Mutating a minibinder against a Burkholderiales transposase zinc-finger protein

The target was the transposase IS204/IS1001/IS1096/IS1165 zinc-finger domain-containing protein from Burkholderiales, or possibly one domain of it: MADHKLDLPFWEGFTVSELERTPGVTRITLLPHVGQAARCSGCGQRSERVHEHGWRTILDLPMLGDAVWLRVRLRRVRCAGCGPCIERVSWLDRHARITRRL

The starting design was a 69-residue minibinder: SLEEEGRELLREGRRLMRRYEERRRRRGEEESEEEEDELFLLRHRVQLAFTIGNYLLEEYRRRKKAANQ

Predicted structure:
């Protein structure tokens, strides 16, 4: 079975935890990989001091007639140098910039 | 049906993947920000197609197995 095929995880650092479909809509829930440290958005250093979680919801590109929504669980960390900050997720920021432009 | 939708998504994913690989191989000395953004988007579309397609086929197989019980 070669359908797994891709070791091309675009959503680096995140795992699909749930995929839900209703008529015309697909929702994909993404959680941080278990055990993966968050990176501070201010300095980029890894931090184990996660103190809060939040959600980011993004309207993604449609796929074969379905609207696609991403729900991404983001962590807030306490960075020694920067204080409290949201984790840095580079693919998410780039994705949001590019898809907003379209 | 789940099977038809899943297979269609995998077919689309393979089509997009071939396009992605072709454009990636042609990345040369001249790369604009727009070209990098388009390559990034194309890779993202491949991921969406395979992620959703595989999910639907796994669900189809699960339901077919349960129906044979």
């Amino acid at each position: 079975m070669a359908d797994h095929k891709l070791d091309l995880p675009f959503w680096e650092g995140f795992t699909v935890s749930e995929l839900e479909r209703t008529p015309g809509v697909t929702r994909i829930t993404l959680l941080p990989h278990v055990g993966q440290a968050a990176r501070c958005s201010g300095c980029g250093q890894r931090s184990e001091r996660v103190h809060e979680h939040g959600w980011r919801t993004i309207l993604d590109l449609p796929m074969l007639g379905d609207a696609v929504w991403l729900r991404v669980r983001l962590r807030r960390v306490r960075c020694a140098g920067c204080g409290p900050c949201i984790e840095r997720v580079s693919w998410l920021d780039r994705h949001a910039r590019i898809t907003r432009r379209l | 049906s789940l099977e038809e939708e899943g297979r269609e998504l995998l077919r689309e994913g393979r089509r997009l993947m071939r396009r992605y690989e072709e454009r990636r191989r042609r990345r040369g000395e001249e790369e604009s920000e727009e070209e990098e953004d388009e390559l990034f988007l194309l890779r993202h579309r491949v991921q969406l197609a395979f992620t959703i397609g595989n999910y639907l086929l796994e669900e189809y197989r699960r339901r077919k197995k349960a129906a044979n019980q």

The binder's second helix lay along a largely hydrophobic stretch of the target that included F10, W11, L19, I28, L61, M63 and I98. Among these residues sat the target's acidic D60, with R94 and R97 at one end and R21 at the other. The binder's first helix added contacts around target R21 and L64. All structures and effects described here came from computation, and none was measured in an experiment. Each mutant was made from, and compared with, the best design so far, called the template.

The predicted grip of the D37E + A49E mutant on the target loosened. Binder D37 had formed salt bridges with target R94, R97 and R101 and rested against I98, whereas E37 held no lasting contact despite its identical charge. Binder E49 still met target M63, but put a charge beside a hydrophobic side chain. Either mutation could have been responsible, and neither was kept.

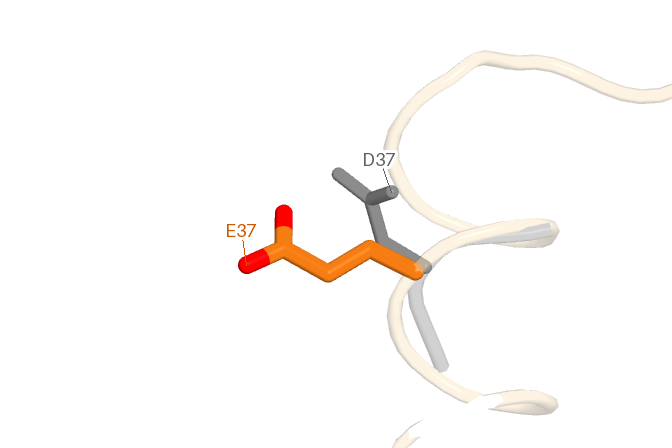
D37E, with the old binder laid onto the new pose, the old side chain gray and the new one orange; target residues, otherwise blue, are too distant to be drawn. Throughout, dashed lines are the polar contacts of just the one model drawn; the text follows the consensus of the predictions, so the two can differ.

The computed effect of L41V on binding was neutral, so the template stayed. Valine, shorter than leucine, still reached target I98 from the second helix. Binder F40 and H44 lost touch with target H95, while binder L48 gained target L61, apparently at no net cost.

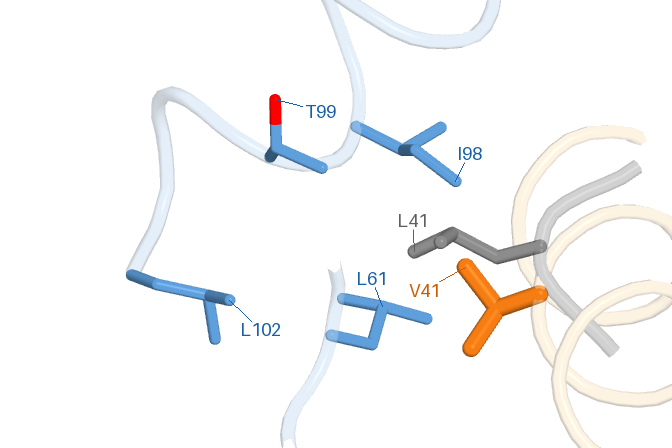
L41V, with target L61, I98, T99 and L102.

The E58D mutant was expected to bind as well as the template, and was set aside. Late in the binder's second helix, E58 had only grazed target M1, so the shorter aspartate, which found no stable partner, probably had little to lose.

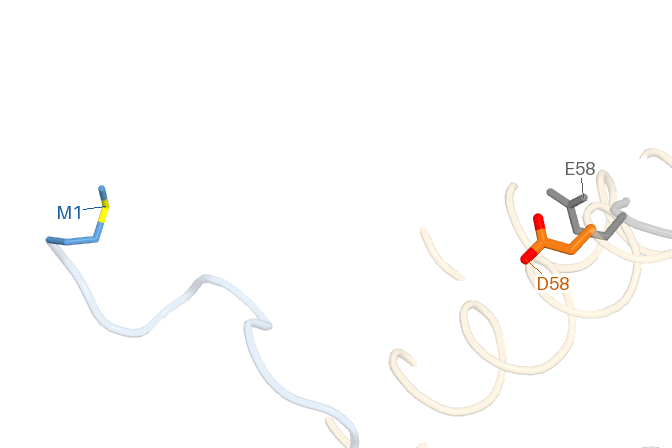
E58D, with target M1.

Predicted affinity after F40Q stood level with that of the template. The binder's phenylalanine had nestled among target F10, W91, R94, H95 and I98, and glutamine retained only R94. Removing so well-surrounded a ring would usually be costly, and the contacts did not explain the tolerance. The template kept F40.

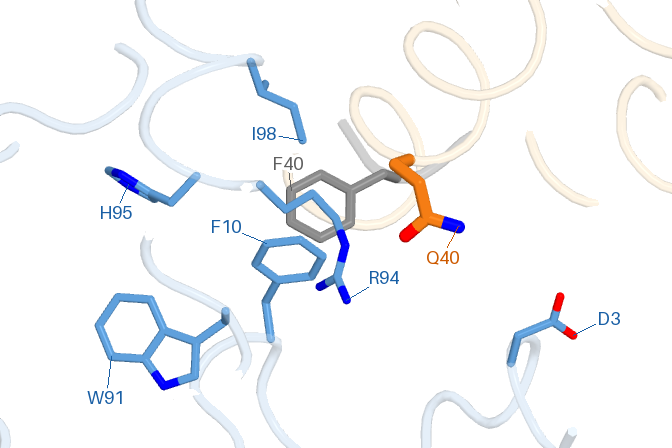
F40Q, with target F10, W91, R94, H95 and I98.

With L10F, the modelled grip neither tightened nor loosened. Neither side chain at this position in the binder's first helix engaged the target consistently, which probably left the larger ring with nothing to contribute. Leucine stayed.

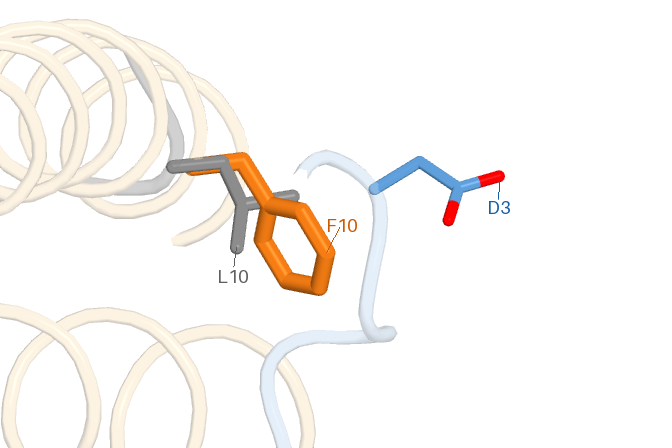
L10F, with target D3.

The predicted effect of E5D + L48H, judged against the template, was a reduction in binding, and the pair was dropped. Binder D5 preserved the salt bridge to target R21. Binder L48 had lain against target W11 and M63; histidine kept W11, left M63, reached L61 and V68, and hydrogen-bonded to D60. Binder R45 and A49 also lost their respective contacts with target L61 and M63. A polar ring may have suited this hydrophobic patch poorly, although the shorter acid at position 5 could not be ruled out.

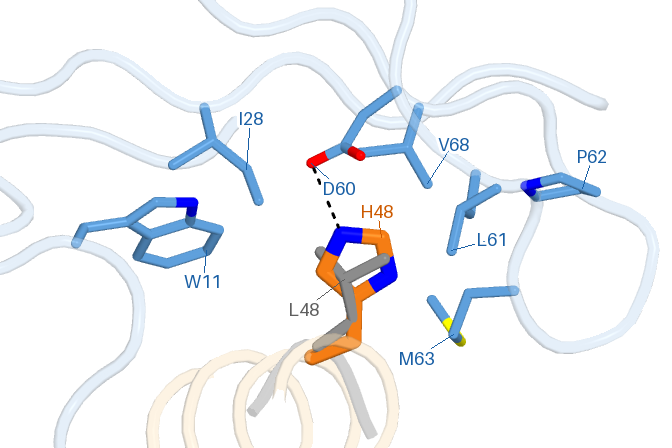
L48H, with target W11, D60, L61, M63 and V68.

The Q47I mutant was predicted to bind as tightly as the template, and was not adopted. Midway along the binder's second helix, Q47 had touched target P9, F10 and W11 and hydrogen-bonded to the F10 backbone. Isoleucine instead lay against target L8 and F10, suggesting that the hydrogen bond was dispensable or that nonpolar contact made up for it.

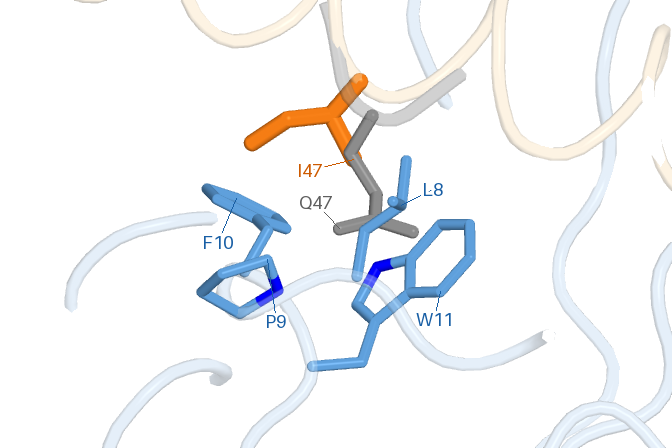
Q47I, with target L8, P9, F10 and W11.

Computed affinity after L41M stood above that of the template. Methionine kept the contact with target I98 and added H95, while binder H44 gained a hydrogen bond to target W11. Since the shorter valine had made no difference, the benefit plausibly came from the reach and flexibility of an unbranched side chain. This mutant became the template.

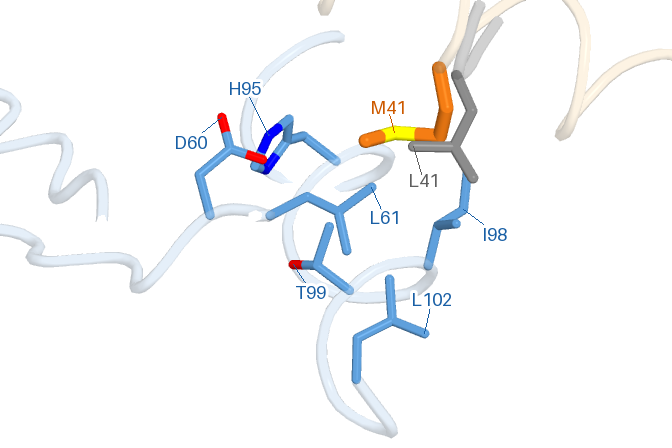
L41M, with target D60, L61, H95 and I98.

The predicted grip of the E8K mutant was neither tighter nor looser, and the template was unchanged. Glutamate and lysine both leaned on target L64 from the first helix. That neighbour is uncharged, which may be why reversing the charge mattered so little.

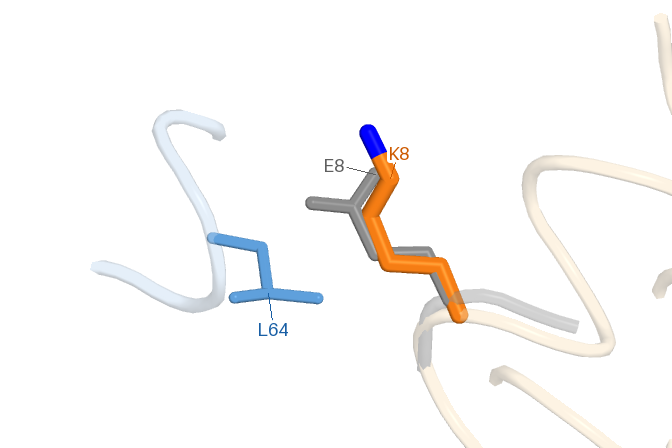
E8K, with target L64.

The modelled effect of E8G + F50V was a large reduction in binding, and both mutations were discarded. Glycine gave up the contact with target L64. Binder F50 had no persistent contact in this template, whereas V50 touched target L6. Elsewhere, binder F40 and H44 lost target F10, and binder M41 lost target H95. Glycine and valine both favor helices less than the residues they replaced, so the helices may have been unsettled, but the two effects could not be separated.

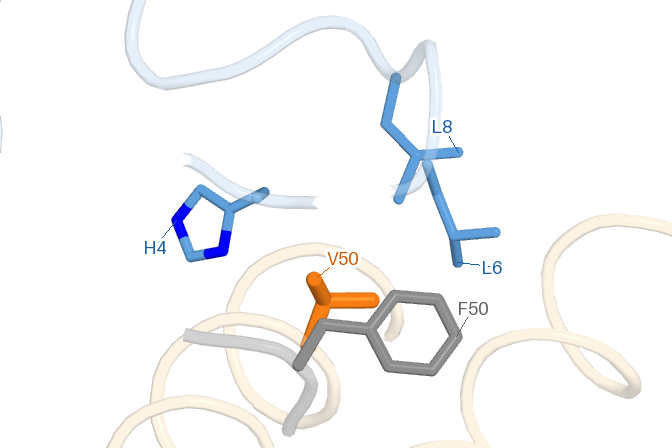
F50V, with target H4, L6 and L8.

The R45M + A49V mutant was expected to bind far less tightly than the template, and was not carried forward. Binder position 45 still met target L61, and position 49 still met target M63, so the contacts left the drop unexplained. Losing arginine's charged tip was one possible cause, and crowding by a branched valine was another.

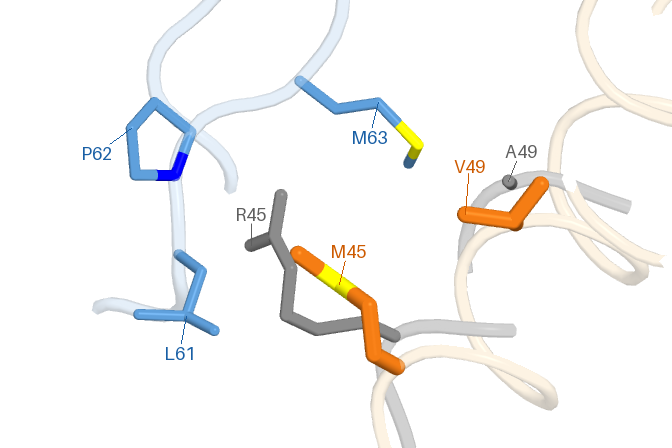
R45M + A49V, with target L61, P62 and M63.

Predicted affinity after L9A + L48I rose above that of the template. In the binder's first helix, L9 had rested on target M63 and L64, while alanine merely brushed L64. In the second, I48 held on to target W11 and M63 and added V68. Binder T51 gained target V16 and I28 as binder I52 let go of I28. The helices may have settled more snugly onto the hydrophobic surface, though neither mutation could be credited alone. Both joined L41M in the template.

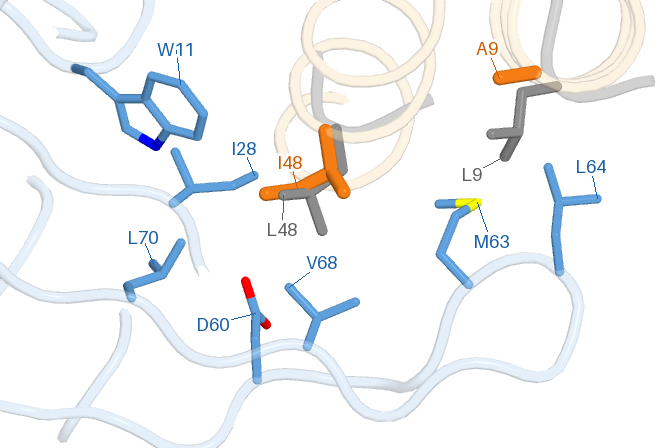
L9A + L48I, with target W11, I28, M63, L64 and V68.

With R45Y, the computed grip on the target loosened. In this template, binder R45 lay across target L61 and M63 and hydrogen-bonded to the backbone of P62. Tyrosine kept the nonpolar contacts but bonded to target D60 instead, and binder H44 ceased to pack against D60. The rigid ring may have disturbed its neighbours. Arginine stayed, having also been replaced in the unsuccessful R45M + A49V pair.

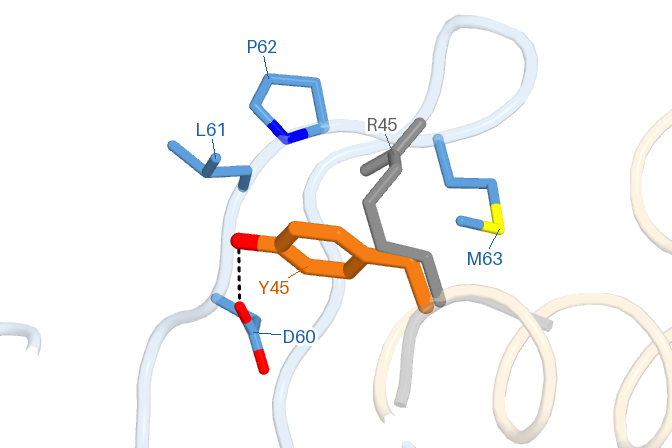
R45Y, with target D60, L61, P62 and M63.

The predicted effect of Q47A on binding was an improvement, and the mutation entered the template. By this stage, binder Q47 touched target F10 and W11 without its earlier hydrogen bond, and alanine made the same contacts. A small, helix-favoring residue may have done that job without burying an unpaired amide. The bulkier isoleucine had brought no gain, albeit in an earlier template.

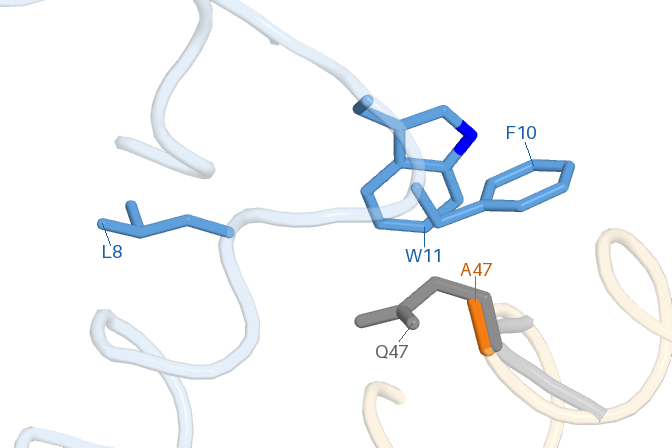
Q47A, with target L8, F10 and W11.

The E5L mutant was expected to bind less tightly than the template, so glutamate stayed. Leucine still touched target R21 from the first helix but could not form the salt bridge. Binder H44 also stopped packing against target D60, and binder I48 shifted from target I28 to D60 and V68. The lost charge pairing was the simplest explanation.

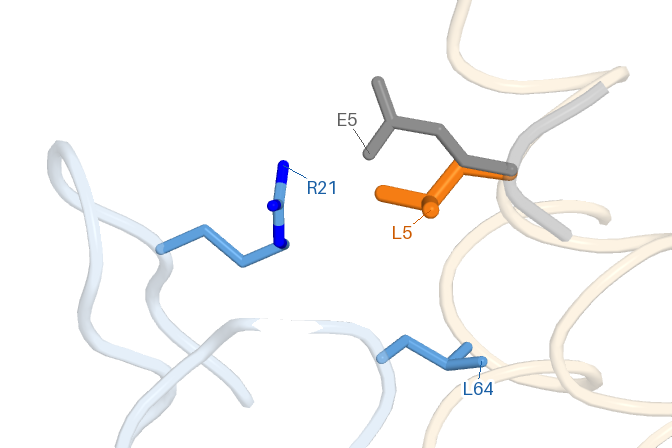
E5L, with target R21 and L64.

Modelled affinity after Y55H stood level with that of the template, which was retained. Binder Y55 had both rested on target L19 and hydrogen-bonded to its backbone. Histidine kept only the packing, suggesting that a ring against this strand mattered more than the hydrogen bond.

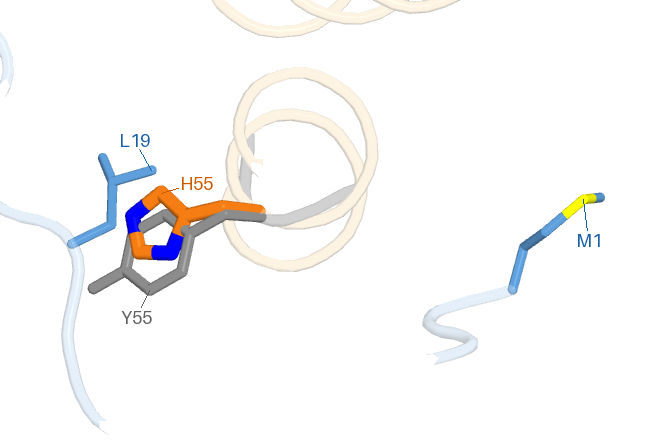
Y55H, with target M1 and L19.

The best design overall carried L9A + L41M + Q47A + L48I. It was predicted to bind far better than the starting design, and its interface was modelled with confidence.

Its sequence was: SLEEEGREALREGRRLMRRYEERRRRRGEEESEEEEDELFMLRHRVAIAFTIGNYLLEEYRRRKKAANQ

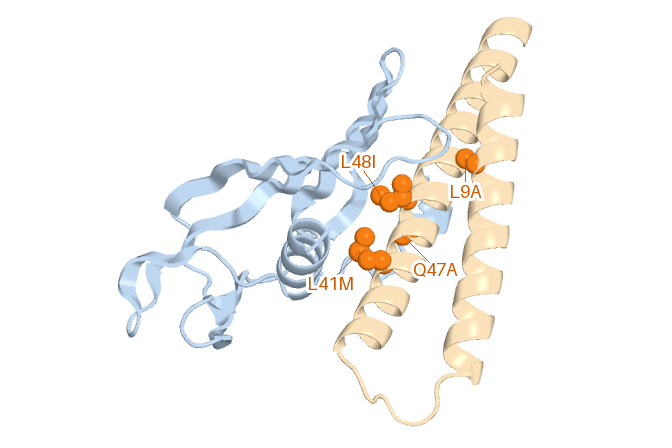
The whole final complex, with the target pale blue, the binder pale orange and the side chains that differ from the start as orange spheres.

Against this target, the predictions favored a helix with a closely fitted, mostly hydrophobic face. On the binder, that meant a flexible methionine at 41 against target L61, H95 and I98, a small alanine at 47 against target F10 and W11, and an aliphatic residue at 48 against target W11 and M63, where isoleucine succeeded in company with alanine at 9. Binder T51, I52 and Y55 extended this face over the target's strands.

The favored designs also kept specific polar partners: binder E5 for target R21, binder D37 for target R94 and R97, binder R45 for the target's P62 backbone, and binder H44, never itself mutated, for target W11 and D60. Binder positions 8, 10, 40, 55 and 58 each tolerated a substitution without gain. The predictions argued against leucine at 5 and tyrosine at 45. Less certainly, because these mutations came in pairs, they disfavored a longer acid at 37, methionine at 45, a polar ring at 48, residues larger than alanine at 49, and glycine at 8 together with valine at 50.